Biochemist: The target is a putative acetyltransferase from Pseudomonadota: MHIQFESPNQPEVLTLIAELDAYQDSLYPAEARYALDLSSLVQENVLFAVARDVQGVAVGCAALVLANEEGELKRMFVSEGHRAQGTAAQLMAALESEAVVRGCRLIQLETGPYQPAALAFYRRQGFEACAAFGDYPEHPLSVFMCKSLAPA

The starting design is a 72-residue minibinder: RRRRRFSRRERRAFRQRMQEQRDAAYDELYRNDADLTADERREAFRFIDRRFEEYMEYYYDNRPDLFARALA

A model of the two together, with the target as the first chain:
């Protein structure tokens, strides 16, 4: 698996994002959805990572939206046929490494209770439950997690 | 600012619709959850169920804006 920072504005990546949206729609009502649109994902403060297999096919993605010394993880997705292969961990490692270079001290995320495999994954990556952040409201179908990053 | 009380029929229909999403999460746990231990799976069922019930109570506080959006 090969991880690169790329523009999300590619047909393959837009397909991955559409798969993520369909999956999230199957699990959560609309008011519990906090999708980040493409115009936001292409901005300079957003690190967008793409995982590609040995054939060069995009099989996963994730974004880190940087502001000050904090980052919000968004759009983490690995296609169904490539799960349980460490792809999410590789995406996370690439984002964290670059985040440290850019002075990020804290990564935050919002997810939900209906994705226990994702929650377990984030715990193994060192995330812990935390309070709602930014403009997120308290909501029963939101789970907030945070991870402190050590300076280099 | 308008509050709308839900009839018994409306509450039952809304709960059933929200149960379908909760049940999709349960189905995912049953299909093949190689990343979770048996204890983690049991905790996941309880966590999903608790958050579903909290979500139902969230609506039962007469939040018609959320009810309308959830049914759309």
């Amino acid at each position: 698996m090969h991880i690169q920072f790329e523009s999300p504005n590619q047909p393959e990546v837009l397909t991955l994002i559409a798969e993520l949206d369909a999956y999230q729609d199957s699990l959560y009502p609309a008011e519990a959805r906090y999708a980040l649109d493409l115009s936001s994902l292409v901005q300079e403060n957003v690190l967008f990572a793409v995982a590609r297999d040995v054939q060069g096919v995009a099989v996963g993605c994730a974004a880190l939206v940087l502001a000050n010394e904090e980052g919000e993880l968004k759009r983490m997705f690995v296609s169904e046929g490539h799960r349980a292969q460490g792809t999410a961990a590789q995406l996370m490692a690439a984002l964290e490494s670059e985040a440290v270079v850019r002075g990020c001290r804290l990564i935050q995320l919002e997810t939900g209770p209906y994705q226990p495999a994702a929650l377990a994954f984030y715990r193994r990556q060192g995330f812990e439950a935390c309070a709602a952040f930014g403009d997120y409201p308290e909501h029963p179908l939101s789970v907030f997690m945070c991870k402190s990053l050590a300076p280099a | 600012r308008r509050r709308r009380r839900f009839s018994r029929r409306e509450r039952r229909a809304f709960r059933q619709r929200m149960q379908e999403q909760r049940d999709a999460a349960y189905d995912e746990l049953y299909r093949n959850d190689a990343d979770l231990t048996a204890d983690e799976r049991r905790e996941a069922f309880r966590f999903i169920d608790r958050r579903f019930e909290e979500y139902m109570e969230y609506y039962y506080d007469n939040r018609p804006d959320l009810f309308a959006r959830a049914l759309a």

Where does it sit?

Structural biologist: Its first two helices lie across three stretches of the target: Y23 to E31, P113 to R124, and H139 to V143. These offer prolines, aromatic rings and a few charges. Every structure and outcome here is computed, and none is measured.

Biochemist: The first round makes Q to R at position 21, E to L at position 28 and E to A at position 54. Q21 touches target L27, Y28 and P29, E28 hydrogen-bonds to target Y23, and E54 rests on target P140. Could these substitutions weaken the interaction?

Structural biologist: Unlikely; predicted binding stays similar, so the start remains the working design. R21 keeps the glutamine's contacts, including a hydrogen bond to target Y28's backbone, and A54 still reaches P140. L28 loses its hydrogen bond but adds target L27, perhaps an even trade.

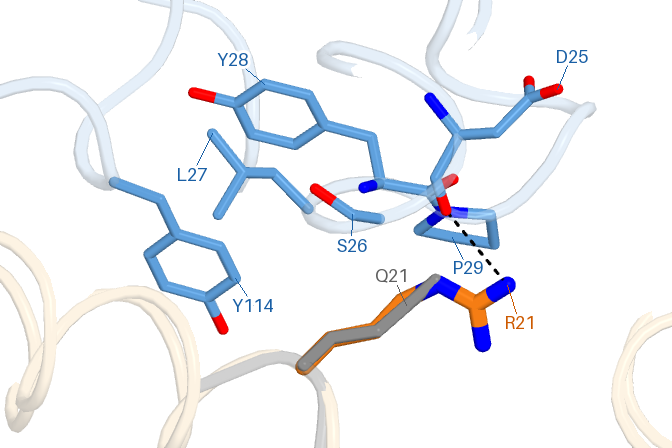
Q to R at position 21 near target L27, Y28 and P29, with the old side chain gray, the new orange and target residues blue. These views use one predicted model apiece and draw its polar contacts as dashes; the text follows the consensus of the predictions, so the two can differ.

Biochemist: Next come E to Y at position 54, Y to V at position 58 and Y to K at position 59. E54 touches target P140, Y58 covers target H139 and P140, and Y59 hydrogen-bonds to target E31. Is this a gain in affinity?

Structural biologist: No, predicted affinity drops sharply, and no reliable bound structure emerges. Losing the ring at 58 may contribute, but the three effects can't be separated.

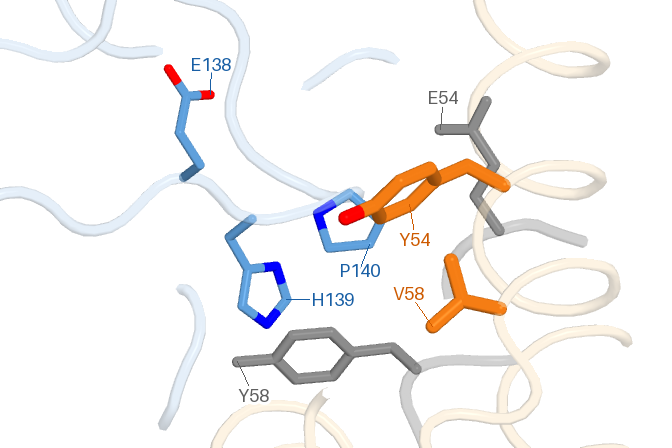
E to Y at position 54 and Y to V at position 58, near target H139 and P140.

Biochemist: Take D to E at position 35, E to I at position 54 and Y to A at position 55. D35's backbone hydrogen-bonds to target R124, and E54 touches target P140. Y55 contacts target P29, H139, P140 and L141 and hydrogen-bonds to E31. Would this mature affinity?

Structural biologist: No, computed affinity stays flat, and nothing is kept. E35 meets target A117, I54 stays on P140, and A55 retains only P140 and L141. The other substitutions might offset the lost ring.

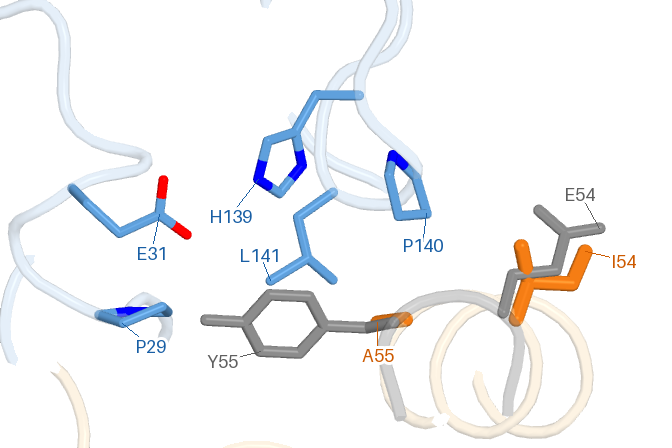
Y to A at position 55 and E to I at position 54, near target P140 and L141.

Biochemist: Tell me if Y to M at position 59, replacing the hydrogen-bond donor to target E31, compromises binding.

Structural biologist: It doesn't; predicted binding strengthens, and M59 enters the working design. It only grazes E31, which binder R69 now contacts. Flexible methionine may let its neighbors settle better, though the contacts don't establish that.

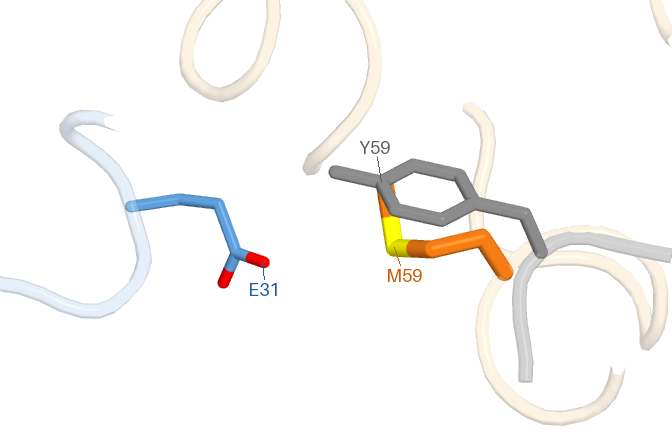
Y to M at position 59, near target E31.

Biochemist: Y55 still hydrogen-bonds to target E31 and touches P29 and H139 through L141. How does Y to L at position 55 compare with the working design?

Structural biologist: It falls short in predicted affinity. Of those partners, leucine keeps only L141. Tyrosine's reach and hydroxyl probably help, although alanine was tolerated here alongside other substitutions.

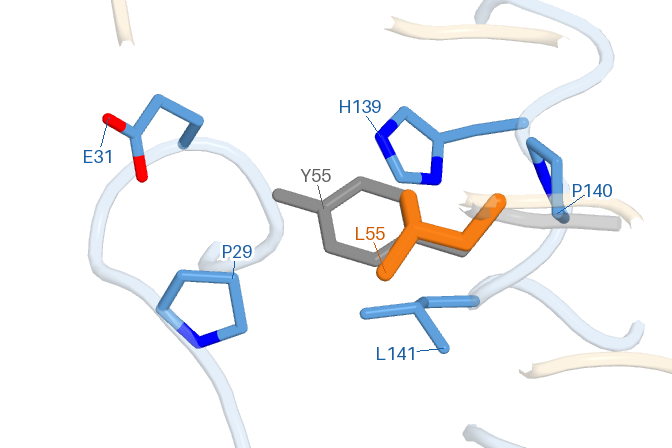
Y to L at position 55, near target P29, E31 and L141.

Biochemist: Now I to V at position 48, E to Y at position 54 and L to H at position 66. The old residues touch target Y114, P140 and E31, respectively. Could this weaken the interaction?

Structural biologist: Yes, it likely weakens it greatly. Yet all three contacts persist, H66 hydrogen-bonds to E31, and binder E40 gains a salt bridge to target R124. The contacts don't explain the loss. Y54 appears in both large setbacks so far, but never alone.

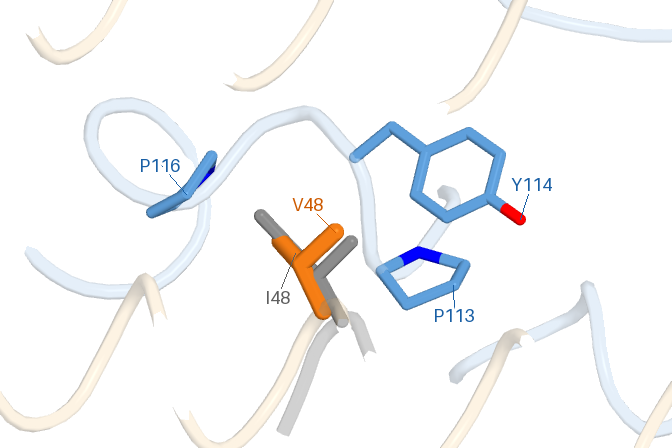
I to V at position 48, near target P113, Y114 and P116.

Biochemist: Binder A24 just brushes target S26 and L27. Is A to M at position 24 a gain-of-affinity substitution?

Structural biologist: No, predicted affinity is essentially unchanged, so alanine stays. Methionine makes the same glancing contacts, suggesting a position at the rim.

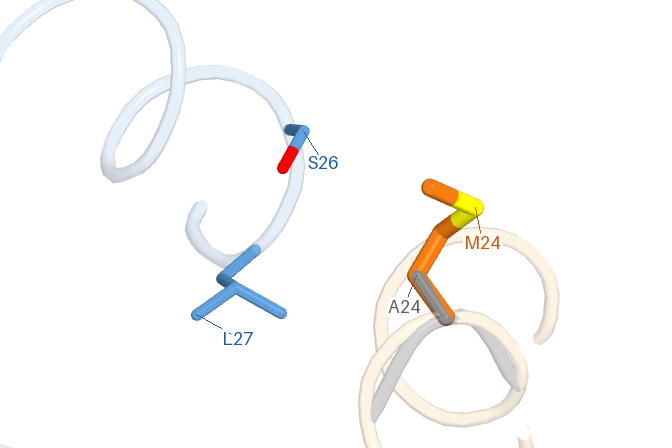
A to M at position 24, near target S26 and L27.

Biochemist: Consider R to P at position 22, F to W at position 47 and R to T at position 51. R22 grazes target Y114, and F47 lies against target P113, L119 and V143. R51 touches target P113 and P140 and hydrogen-bonds to the backbone of P140 and S142. Would this mature affinity?

Structural biologist: No, it severely erodes predicted affinity, leaving no dependable placement. Proline could disrupt the first helix, tryptophan could crowd the site, and threonine lacks arginine's reach. Any might be responsible.

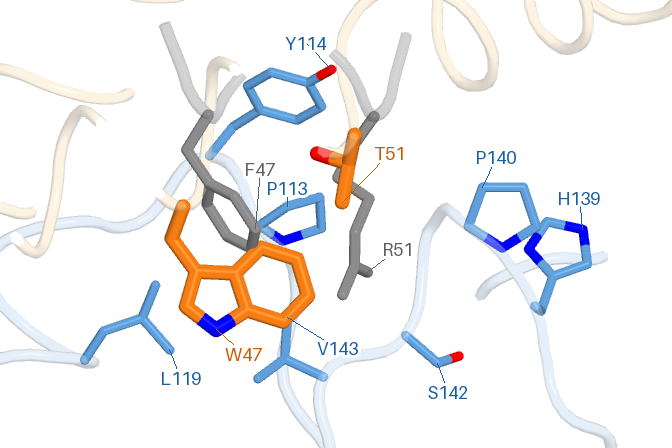
F to W at position 47 and R to T at position 51, near target P113, L119 and S142.

Biochemist: Tell me if F to S at position 47 alone, removing that ring from target P113, L119 and V143, compromises binding.

Structural biologist: No, modelled binding is intact, though no better, so F47 stays. Serine only skims P113, while binder D35 regains its backbone bond to target R124. The ring apparently matters less than its contacts suggest.

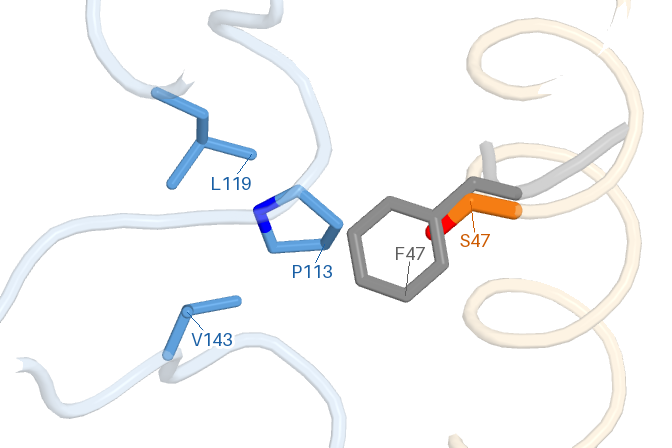
F to S at position 47, near target P113, L119 and V143.

Biochemist: Binder I48 rests on target Y114. How does I to F at position 48 compare with the working design?

Structural biologist: It falls far short in predicted affinity, with no convincing complex. This spot probably needs a particular shape that a rigid ring cannot match.

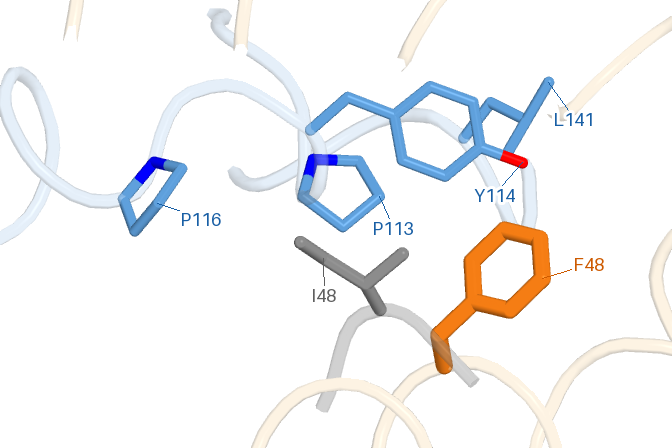
I to F at position 48, laid onto the earlier design's pose near target P113 and Y114.

Biochemist: Binder N62 has no lasting target contact. Could N to Q at position 62 weaken the interaction?

Structural biologist: Unlikely; it is predicted to strengthen it, and Q62 is carried forward. It makes no lasting contact either, while binder R22 settles on target Y114 and some contacts with target P29 and P140 disappear. Glutamine favors helices more than asparagine does, so it may steady the second helix.

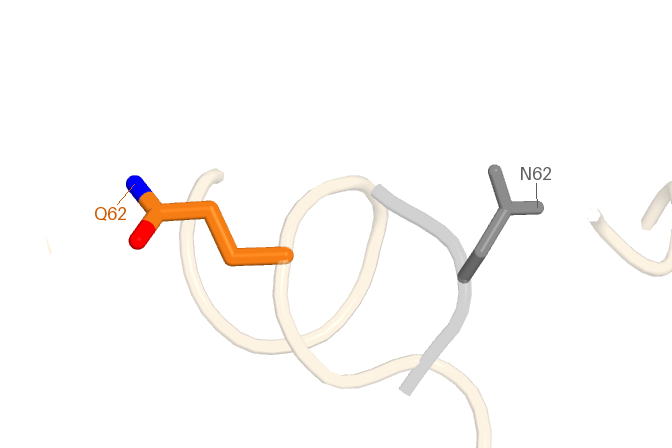
N to Q at position 62, with the old binder laid onto the new pose and no target residue close enough to draw.

Biochemist: Binder Q21 now hydrogen-bonds to the backbone of target D25 and Y28 and touches L27 and Y28. Is Q to Y at position 21 a gain in affinity?

Structural biologist: No, computed affinity hardly changes, so Q21 remains. Tyrosine spreads over target S26 through P29 and Y114, perhaps just repaying the lost hydrogen bonds.

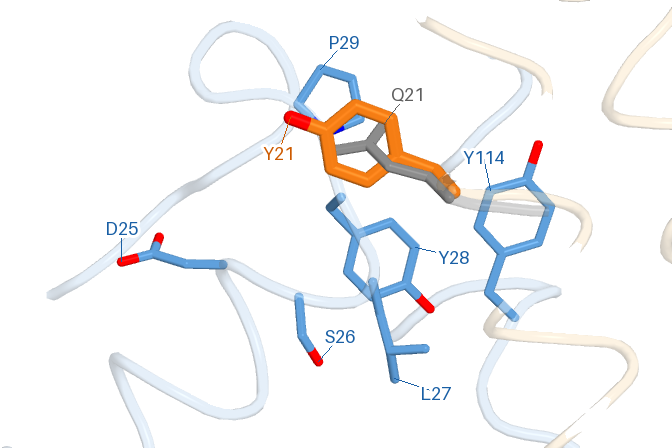
Q to Y at position 21, near target S26 through P29 and Y114.

Biochemist: Next are E to D at position 40, R to I at position 51 and F to S at position 52. E40 forms a salt bridge with target R124, R51 touches target P113 and bonds to the P140 and S142 backbone, and F52 grazes target Y114. Would this mature affinity?

Structural biologist: No, predicted affinity erodes substantially. The shorter D40 loses R124, and I51 keeps only P113, since its side chain cannot hydrogen-bond. S52 gains a hydrogen bond to Y114, which presumably cannot cover those losses.

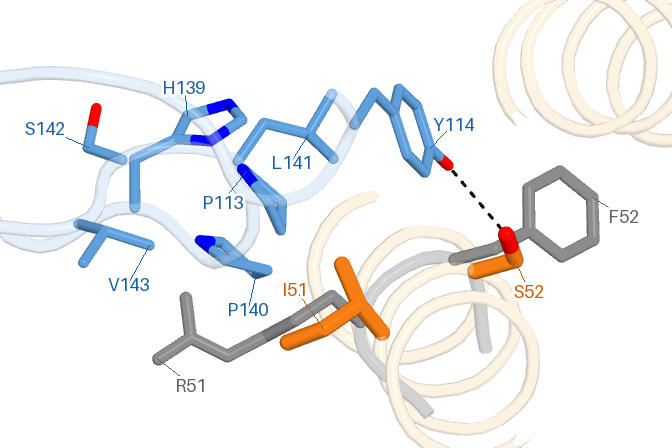
R to I at position 51 and F to S at position 52, near target P113, Y114 and S142.

Biochemist: Tell me if Y to T at position 58, replacing the ring on target H139 and P140, compromises binding.

Structural biologist: Yes, predicted binding is compromised. Threonine loses H139 and scarcely reaches P140. Like valine earlier, it is short and branched, probably a poor replacement for a flat aromatic face.

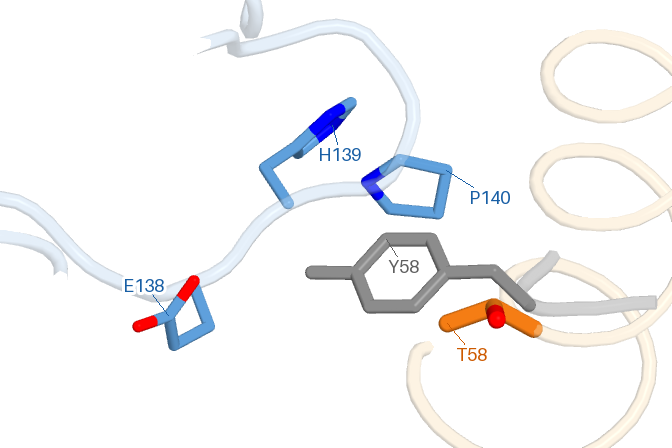
Y to T at position 58, near target H139 and P140.

Biochemist: Take A to V at position 25, F to L at position 47 and L to H at position 66. A25 touches target Y114, F47 meets target P113, L119 and V143, and L66 brushes target E31. How does this variant compare?

Structural biologist: Its predicted affinity falls short of the working design's. V25 and H66 keep their predecessors' contacts, L47 retains only P113, and binder E28 loses its hydrogen bond to target Y23. Since serine was tolerated at 47, crowding by V25 or the histidine may be responsible instead.

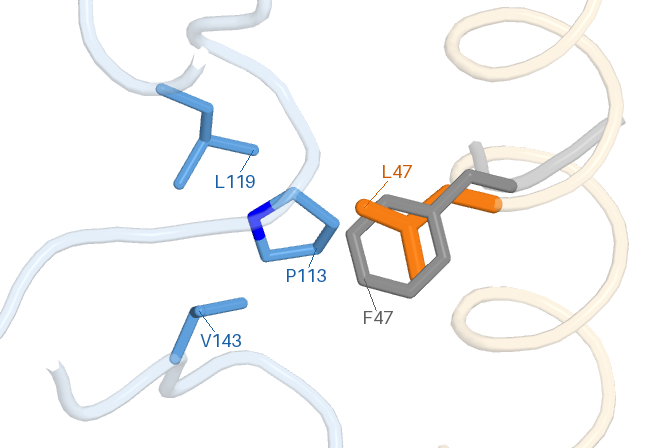
F to L at position 47, near target P113, L119 and V143.

Biochemist: Now A to G at position 25, R to A at position 46 and Y to F at position 60. Only A25 steadily touches the target, at Y114. Could this weaken the interaction?

Structural biologist: Unlikely; modelled binding strengthens, and all three are kept. G25 lightly brushes target L27, Y114 and P116, and A46 and F60 make no steady contact. Binder E28 gains target P116 while binder A44 loses it. Glycine might let the helix sit closer, but no single substitution can take the credit.

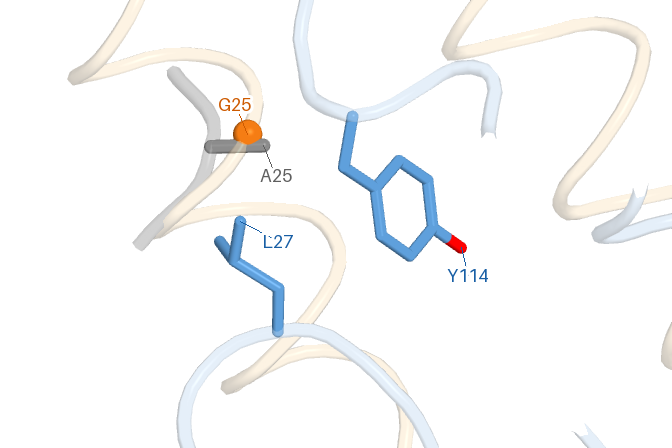
A to G at position 25, near target L27 and Y114.

Biochemist: Which design is best overall?

Structural biologist: That one, with G25, A46, M59, F60 and Q62. It has a confidently modelled interface and far better predicted binding than the start. Its sequence is: RRRRRFSRRERRAFRQRMQEQRDAGYDELYRNDADLTADERREAFAFIDRRFEEYMEYMFDQRPDLFARALA

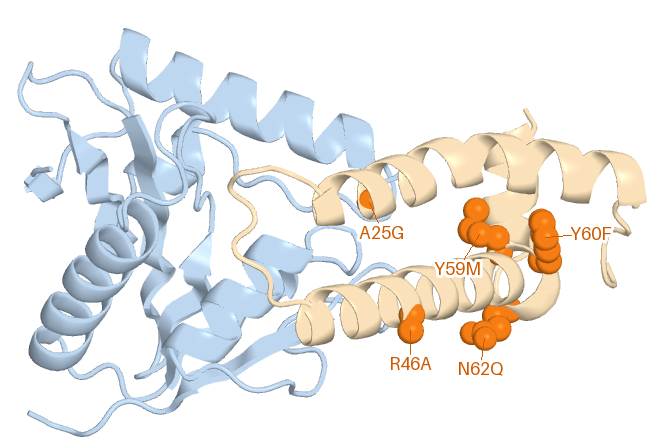
The final complex, with the target pale blue, the binder pale orange and side chains that differ from the start as orange spheres.

Biochemist: So what does this target want from a binder?

Structural biologist: The predictions favor tyrosines at binder positions 55 and 58 against the target's H139 loop, with Y55 also hydrogen-bonding to target E31, and isoleucine at 48 against target Y114. The best design also has R51 bonding to the target backbone at P140 and S142, E28 bonding to target Y23, and acidic residues at 35 and 40 pairing with target R124, though none of these was varied alone. Positions 21, 24 and 47 are forgiving of the single substitutions tried.

The predicted gains come from residues with little direct contact: methionine at 59, glutamine at 62, and G25, A46 and F60 together. The predictions argue against phenylalanine at 48, leucine at 55 and short branched residues at 58. On evidence from combinations only, they also disfavor tyrosine at 54, histidine at 66 and giving up arginine at 51.